# Nanobody mutations against a Terriglobus GNAT acetyltransferase

The target is a GNAT-family acetyltransferase from Terriglobus, possibly a single domain of the full protein. Its binding site combines helical residues, strand residues and several loops, presenting aromatic rings among charged and polar side chains. All structures and binding effects described here are computed predictions rather than measurements.

Target sequence: MIIRPVEDDDIVPMVKIRAVEWGDEAYWLNRITAYRDGRVSPQFGLPERALFVAVEDDSIVGFVAGNKTTRHNCQGELEWLNVAANKRGRGIADQLIARMGAWFVEQGAGRICVNAAVDNVAARRVYSRCGAEPMNDHWMIWADARRIAPPPSM

Starting nanobody: QVQLQESGGGLVQAGGSLRLSCAASGRTDDLYIVGWFRQAPGKEREFVAAVYWGDDSTYNADSVKGRFTISRDNAKNTVSLQMNSLKPEDTAVYYCAAQSSESSIKSGYTYWGQGTQVTVSS

Folding the sequences together gives this model.
């Protein structure tokens, strides 16, 4: 499995993975494309952003997106994290988070926030095992991007 | 958390216009999307329009496309719905709603206003 920056041909596969859980492929095609192109940003979002894909057997099996920000007195924000349903439980999310963390360090972003509501138990578990802590009912935080790490593989 | 308050509802003749406002207060730095829904008597609540809370990207339901315009005011924390060419079928209670997590544009709204009545007479 390889994790690399997004390329143009990856967008449609990414949209299909996102839309399985979050619906509406046409909506996500426009949203992800606009975000990547810098045409839209979340509140307090800064221009610097990155998208990485996980590739297995020439297929996109997951992706992660993030940008620099000033939200919540943080310098980075993880926007989207998705893994194909049939590839979950294999540590792909953890590796994508670690790759995004390395990018935040490269950008000089220390504190990183991620949106995950308390009722999104699955997302909160993933972020927690990678070192994030609750901030409130909607947000989690890594106090230091250098400590974003997957659990030990043993 | 986040409080949402609608205003601007009322009675209007068919073919007329009305402007709704939604004021957001509280932890508005949590917000991602703010939108409008409506519910007519005896019908299910339906999505009308939404705007992203930072970059002003918008999305409209097909039933109101070309007639309704959602926008975020320059004062920030306020969202407006300009409703033109109103029809009796637009009669409903209009609700402001917000997401603090980005999900579907039409679902995943966790904050809701109390609603404002719009009545379109013939």
């Amino acid at each position: 499995m390889i994790i690399r920056p997004v390329e143009d041909d990856d967008i449609v596969p990414m949209v299909k993975i996102r839309a399985v859980e979050w619906g509406d492929e046409a909506y996500w095609l426009n949203r992800i494309t606009a975000y990547r192109d810098g045409r839209v940003s979340p509140q307090f979002g800064l221009p610097e952003r990155a998208l990485f894909v996980a590739v297995e057997d020439d297929s996109i099996v997951g992706f992660v997106a993030g940008n620099k920000t000033t939200r919540h007195n943080c310098q980075g924000e993880l926007e989207w994290l998705n893994v194909a349903a049939n590839k979950r439980g294999r540590g792909i999310a953890d590796q994508l988070i670690a790759r995004m963390g390395a990018w935040f360090v490269e950008q000089g972003a220390g504190r990183i926030c991620v949106n995950a509501a308390v009722d999104n138990v699955a997302a909160r578990r993933v972020y927690s095992r990678c070192g994030a802590e609750p901030m409130n009912d909607h947000w989690m935080i890594w106090a230091d991007a250098r400590r974003i790490a997957p659990p030990p593989s043993m | 958390q986040v409080q949402l308050q609608e205003s601007g509802g009322g009675l209007v003749q068919a073919g007329g216009s009305l402007r709704l406002s939604c004021a957001a207060s509280g932890r508005t730095d949590d917000l991602y999307i703010v939108g409008w829904f409506r519910q007519a008597p005896g019908k299910e609540r339906e999505f009308v329009a939404a705007v992203y809370w930072g970059d002003d990207s918008t999305y409209n339901a097909d039933s109101v496309k070309g007639r309704f315009t959602i926008s975020r005011d320059n004062a920030k924390n306020t969202v407006s719905l300009q409703m033109n060419s109103l029809k009796p079928e637009d009669t409903a209670v209009y609700y402001c709603a917000a997401q603090s997590s980005e999900s579907s544009i039409k679902s995943g709204y966790t904050y809701w206003g109390q609603g404002t009545q719009v009545t379109v007479s013939s």

Numbering is sequential along each chain, not by an antibody scheme. At the start, CDR1 reaches target Phe44, Arg71 and Trp139, CDR2 meets target Tyr27, Arg31 and Gln43, and CDR3 contacts target Trp22, Trp80, Asn115 and His138. Each mutant is made from and compared with the current lead, and its mutations are kept only if it replaces that lead.

## I33L

Binder Ile33, in CDR1, only grazes target Tyr27. The leucine mutant ranks better and becomes the current lead. Leucine makes equally marginal contact, so the interface does not explain the gain.

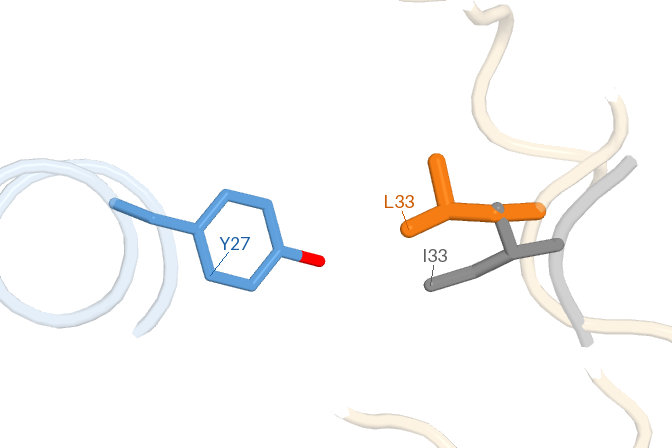
I33L beside target Tyr27, with the old side chain gray, the new one orange and target residues blue. In every panel, a dashed line is a polar contact in that particular model; only those that persist from model to model count as bonds in the text.

## D29H/Y52E/S101T

Binder Asp29 (CDR1) packs against target Phe44 and makes backbone hydrogen bonds to Gln43 and Arg71. Binder Tyr52 (CDR2) hydrogen-bonds to target Arg31 and rests against it and Pro42, while binder Ser101 (CDR3) hydrogen-bonds to target Asn115. The calculation strongly disfavors this mutant and finds no reliable pose. With all three loops altered, no single mutation can be blamed.

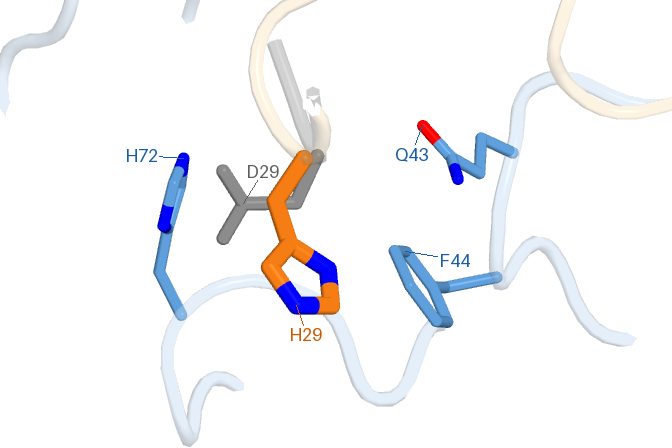
D29H with target Gln43, Phe44 and His72.

## Y52R

This mutation alone replaces the tyrosine that contacts target Arg31 and Pro42. It gives a predicted gain and enters the current lead. Arg52 lies against target Arg31 despite their like charges, so the benefit may be indirect: binder Asp30 and Glu102 gain salt bridges to target Arg71 and Arg18, respectively. Binder Thr28, Tyr32 and Tyr111 each lose a contact.

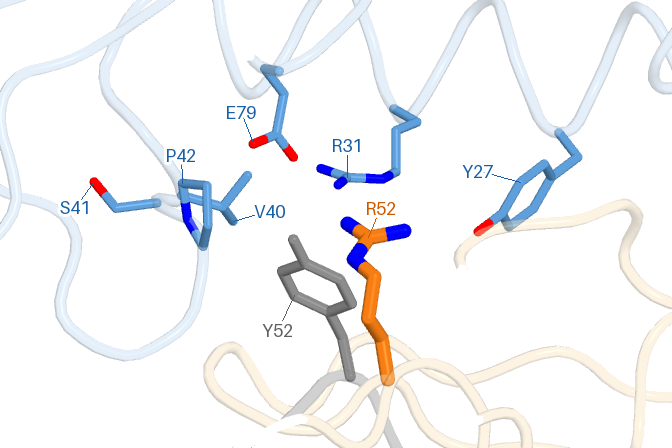
Y52R with target Tyr27, Arg31 and Pro42.

## D29N/D30F/E102S

Besides Asp29, which adjoins target Phe44, this mutant replaces two other binder acids. Asp30 (CDR1) pairs with target Arg71 and hydrogen-bonds to His72 and Trp139. Glu102 (CDR3) pairs with target Arg18 and Arg31, hydrogen-bonds to Trp80 and rests against Trp28. The predicted loss is large, with no dependable pose. Removing carboxylates that face arginines is a plausible cause, though their effects are not separated.

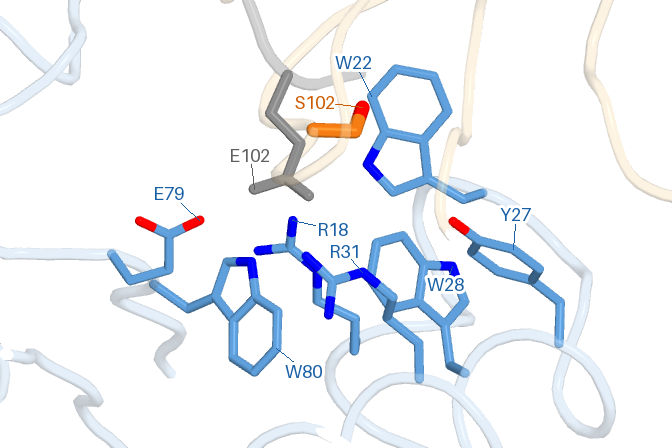
E102S with target Arg18, Trp28, Arg31 and Trp80.

## D30R/G54L/Y111R

Binder Asp30 is salt-bridged to target Arg71, whereas Gly54 (CDR2) and Tyr111 (CDR3) merely brush target Gln43 and His138, respectively. The combination ranks far worse and cannot be placed with confidence. Reversing the charge opposite Arg71 could be repulsive, but the other mutations may contribute.

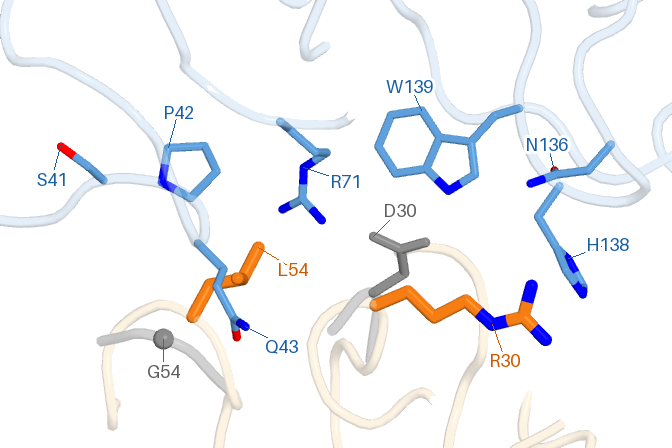
D30R and G54L, laid onto the lead's pose, with target Gln43, Arg71 and Trp139.

## G54F

Binder Gly54 has no side chain and makes only glancing contact with target Gln43. Phenylalanine is predicted to destabilize the complex severely, and no convincing pose emerges. The loop may have difficulty accommodating the ring in this sequence background, but there are no reliable contacts to check.

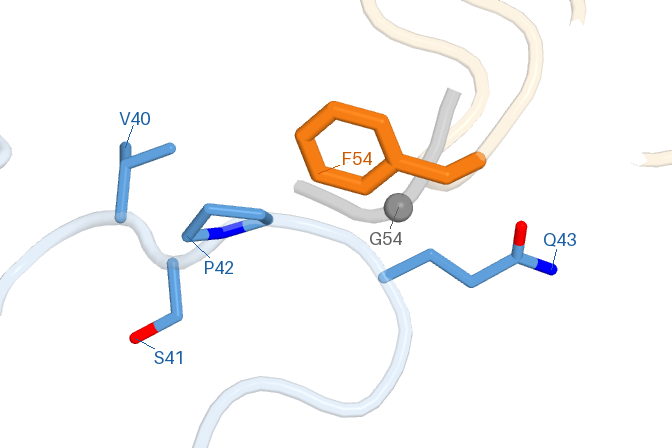
G54F with target Val40, Ser41, Pro42 and Gln43.

## E102M

Binder Glu102 sits among target Arg18, Arg31, Trp28 and Trp80, close to the like-charged Glu79. Methionine is strongly disfavored by the calculation, leaving the pose uncertain. It offers similar length but no charge, which suggests that the salt bridges and the hydrogen bond to Trp80 outweigh any repulsion from Glu79.

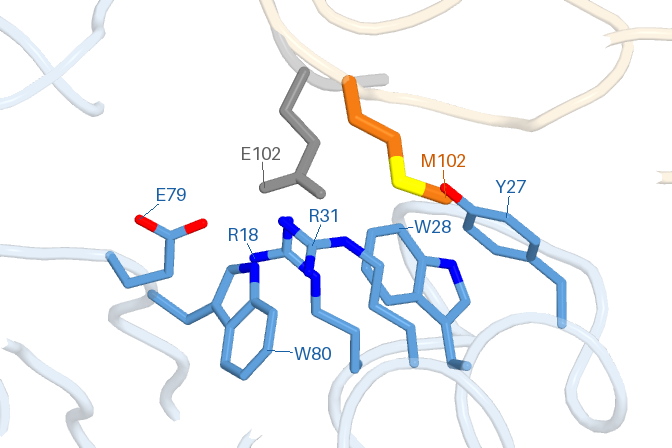
E102M, laid onto the lead's pose, with target Arg18, Arg31, Glu79 and Trp80.

## L33P

In the current lead, binder Leu33 packs against target Tyr27. Proline brings a large predicted loss. It scarcely reaches Tyr27, and although new contacts form elsewhere, the salt bridges to target Arg71 and Arg18 disappear. Proline restricts the backbone and lacks an amide hydrogen, so it may distort the end of CDR1.

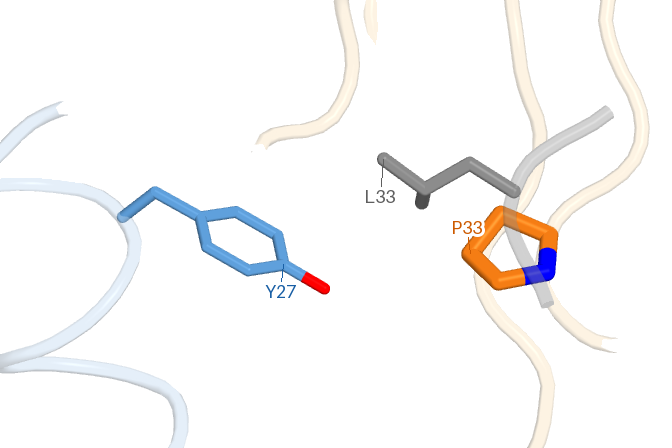
L33P beside target Tyr27.

## L33A

Alanine shortens the same side chain that meets target Tyr27. The mutant ranks about level, and the lead keeps leucine. Ala33 has no persistent target contact and the Arg18 salt bridge is lost, but binder Tyr32, Ser104 and Tyr111 gain contacts with target Trp139, Trp22 and His138, respectively. Packing from position 33 thus seems dispensable, pointing to backbone effects for proline.

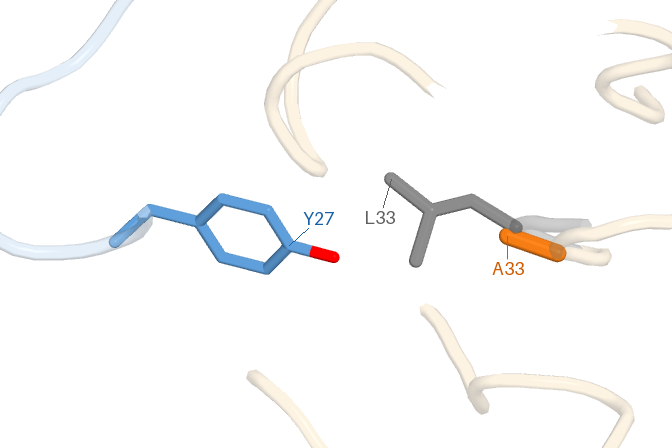
L33A beside target Tyr27.

## W53I

Binder Trp53, in CDR2, touches target Gln43 only lightly. The isoleucine mutant ranks worse. Its contact with Gln43 is just as faint, leaving the loss unexplained at the interface.

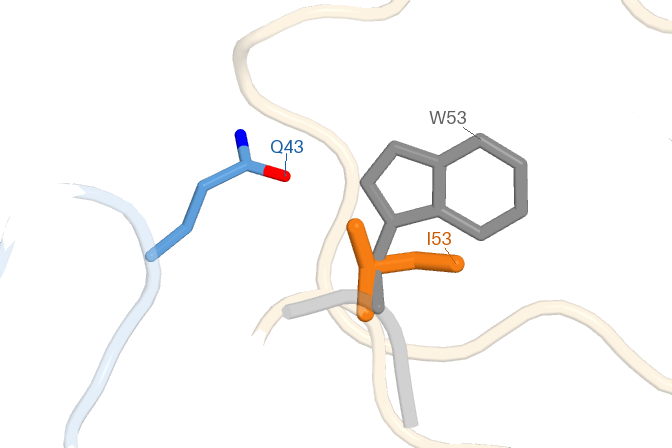
W53I beside target Gln43.

## Y59M

Binder Tyr59, in CDR2, packs against target Tyr27. A large predicted loss follows its replacement with methionine, and the pose becomes unreliable. A flexible chain may be a poor substitute for a rigid ring against this aromatic neighbor.

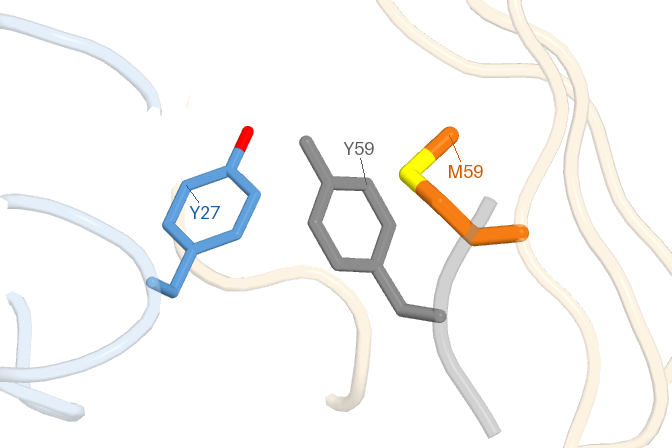
Y59M beside target Tyr27.

## Y59D

Here aspartate replaces the ring that meets target Tyr27. The calculation strongly disfavors it. Asp59 keeps no steady contact, and CDR1 loses its links to target Gln43 and Arg71. A short, charged side chain probably cannot supply the packing that helps position the nanobody.

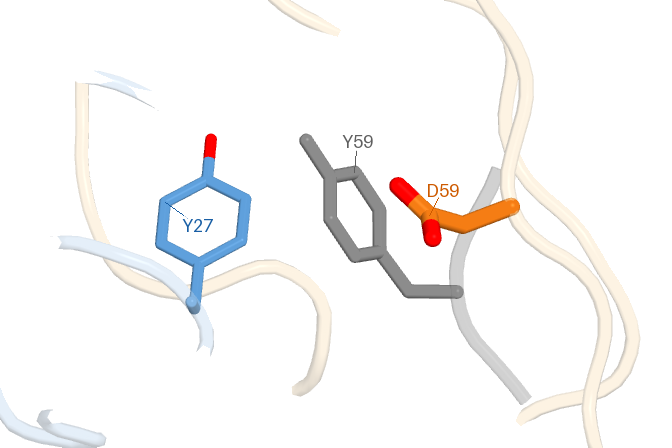
Y59D beside target Tyr27.

## R52Q/S57V/Y59M

In CDR2, Arg52 lies against target Arg31, Ser57 skims target Val40, and Tyr59 meets target Tyr27. The triple mutant ranks worse. Gln52 still contacts Arg31, Val57 packs against Tyr27, Arg31 and Val40, and Met59 reaches target Asp24 and Tyr27. Binder Asp55 gains a salt bridge to Arg31, but Asp30 loses target Arg71 and His72. The loss is milder than with Y59M alone, suggesting partial compensation by the accompanying mutations.

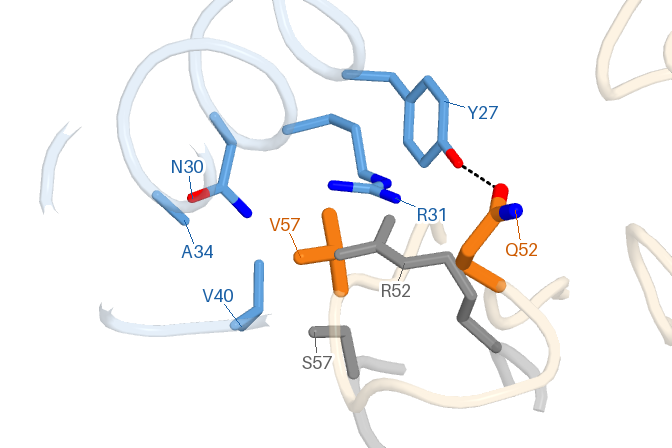
R52Q and S57V with target Tyr27, Arg31 and Val40.

## L33I/D55S/I105Y

Binder Leu33 and Ile105 (CDR3) both pack against target Tyr27, and Asp55 (CDR2) rests on target Val40. The calculation is essentially indifferent, so the lead is unchanged. Ile33 and Tyr105 maintain the Tyr27 packing, while Ser55 has no lasting contact. New CDR3 hydrogen bonds to target Trp22 and Tyr27 may offset lost links to Gln43 and Arg18.

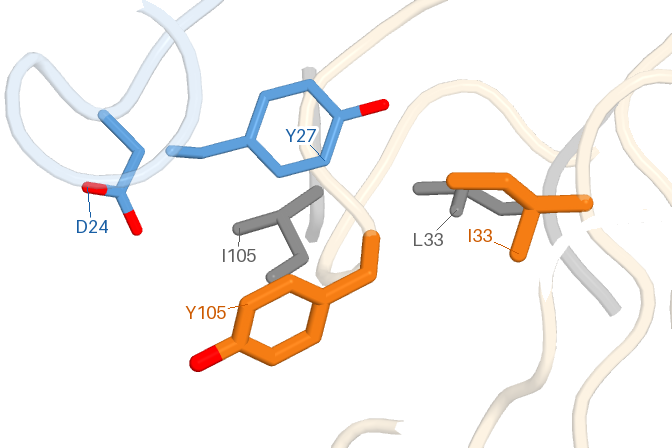
I105Y and L33I with target Asp24 and Tyr27.

## I105G

This mutation removes the Ile105 side chain from against target Tyr27. It is predicted to destabilize the complex markedly. Gly105 only brushes target Trp22, binder Ser104 takes up contact with Tyr27, and links to target Gln43 and Arg18 are lost. Since tyrosine is tolerated in the preceding combination, this position probably needs bulk, and glycine may also loosen CDR3.

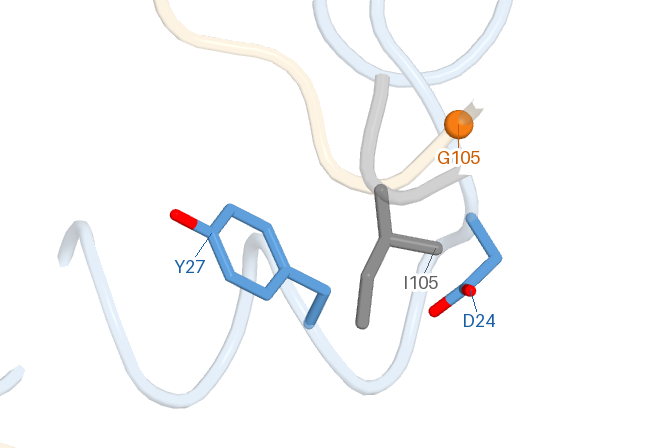
I105G with target Asp24 and Tyr27.

## L33I/G54F/S100F

Binder Leu33 meets target Tyr27, and Gly54 grazes target Gln43. Binder Ser100 (CDR3) rests against target His138 and makes a backbone hydrogen bond to Asn115. The mutant shows a large predicted gain and becomes the current lead.

Phe54 spreads across target Arg31, Val40, Ser41, Pro42 and Gln43, as binder Arg52 and Asp55 give up their packing there. Phe100 keeps the serine's contacts with a larger surface to offer His138, and Ile33 only skims Tyr27. Binder Ser104 gains a backbone hydrogen bond to target Trp22. Because G54F alone is strongly disfavored, the added packing appears to depend on the accompanying mutations, and none can be credited individually.

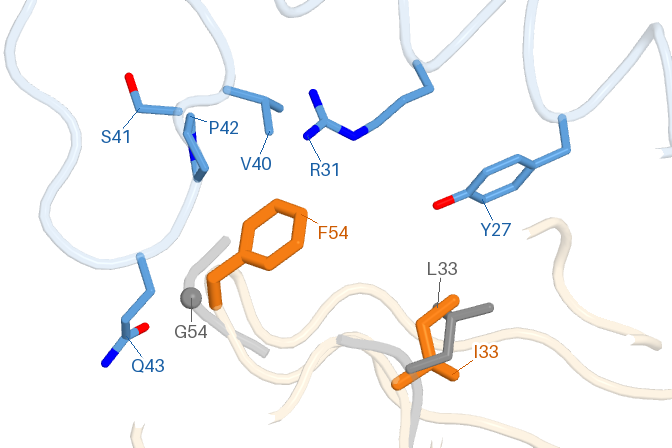
G54F and L33I with target Tyr27, Arg31 and the Val40–Gln43 loop.

## Final design

The best design carries Y52R/G54F/S100F, with position 33 back to isoleucine. It ranks far better than the start, and its interface is predicted with confidence.

Final sequence: QVQLQESGGGLVQAGGSLRLSCAASGRTDDLYIVGWFRQAPGKEREFVAAVRWFDDSTYNADSVKGRFTISRDNAKNTVSLQMNSLKPEDTAVYYCAAQFSESSIKSGYTYWGQGTQVTVSS

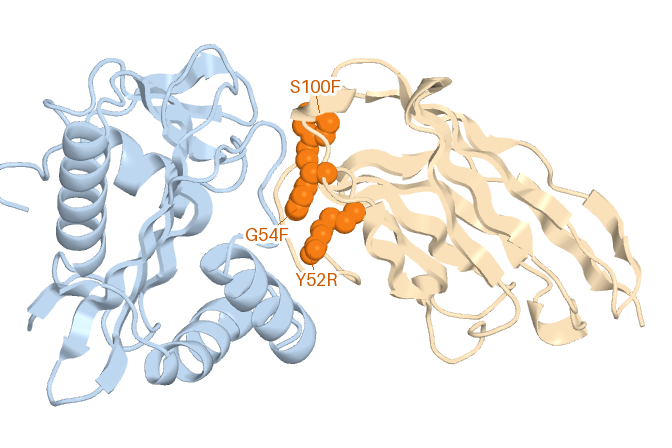
The final complex, with the target pale blue, the binder pale orange and side chains that differ from the start as orange spheres.

## What the target asks of a binder

The predictions favor acidic side chains opposite the target's arginines. In the final model, binder Glu102 pairs with target Arg31 and hydrogen-bonds to Tyr27 and Trp80, while binder Asp30 engages target Arg71 and His72. The evidence is firmer for Glu102, since Asp30 is changed only in combinations.

They also favor a bulky side chain at binder position 105, against target Tyr27, and retention of Tyr59 and Trp53, although neither ring is a main contact in the final model. Arginine is preferred to tyrosine at 52, where it finally hydrogen-bonds to target Tyr27. Phe54 over the target's Val40–Gln43 loop and Phe100 against His138 are favored as a set with Ile33. Binder Ser101 and the backbones of 100 and 104 add hydrogen bonds to target Asn115 and Trp22.

Position 33 accepts small or aliphatic residues, but the predictions argue against proline there. They likewise argue against removing the charge at 102, glycine at 105, methionine or aspartate at 59, and introducing Phe54 on its own.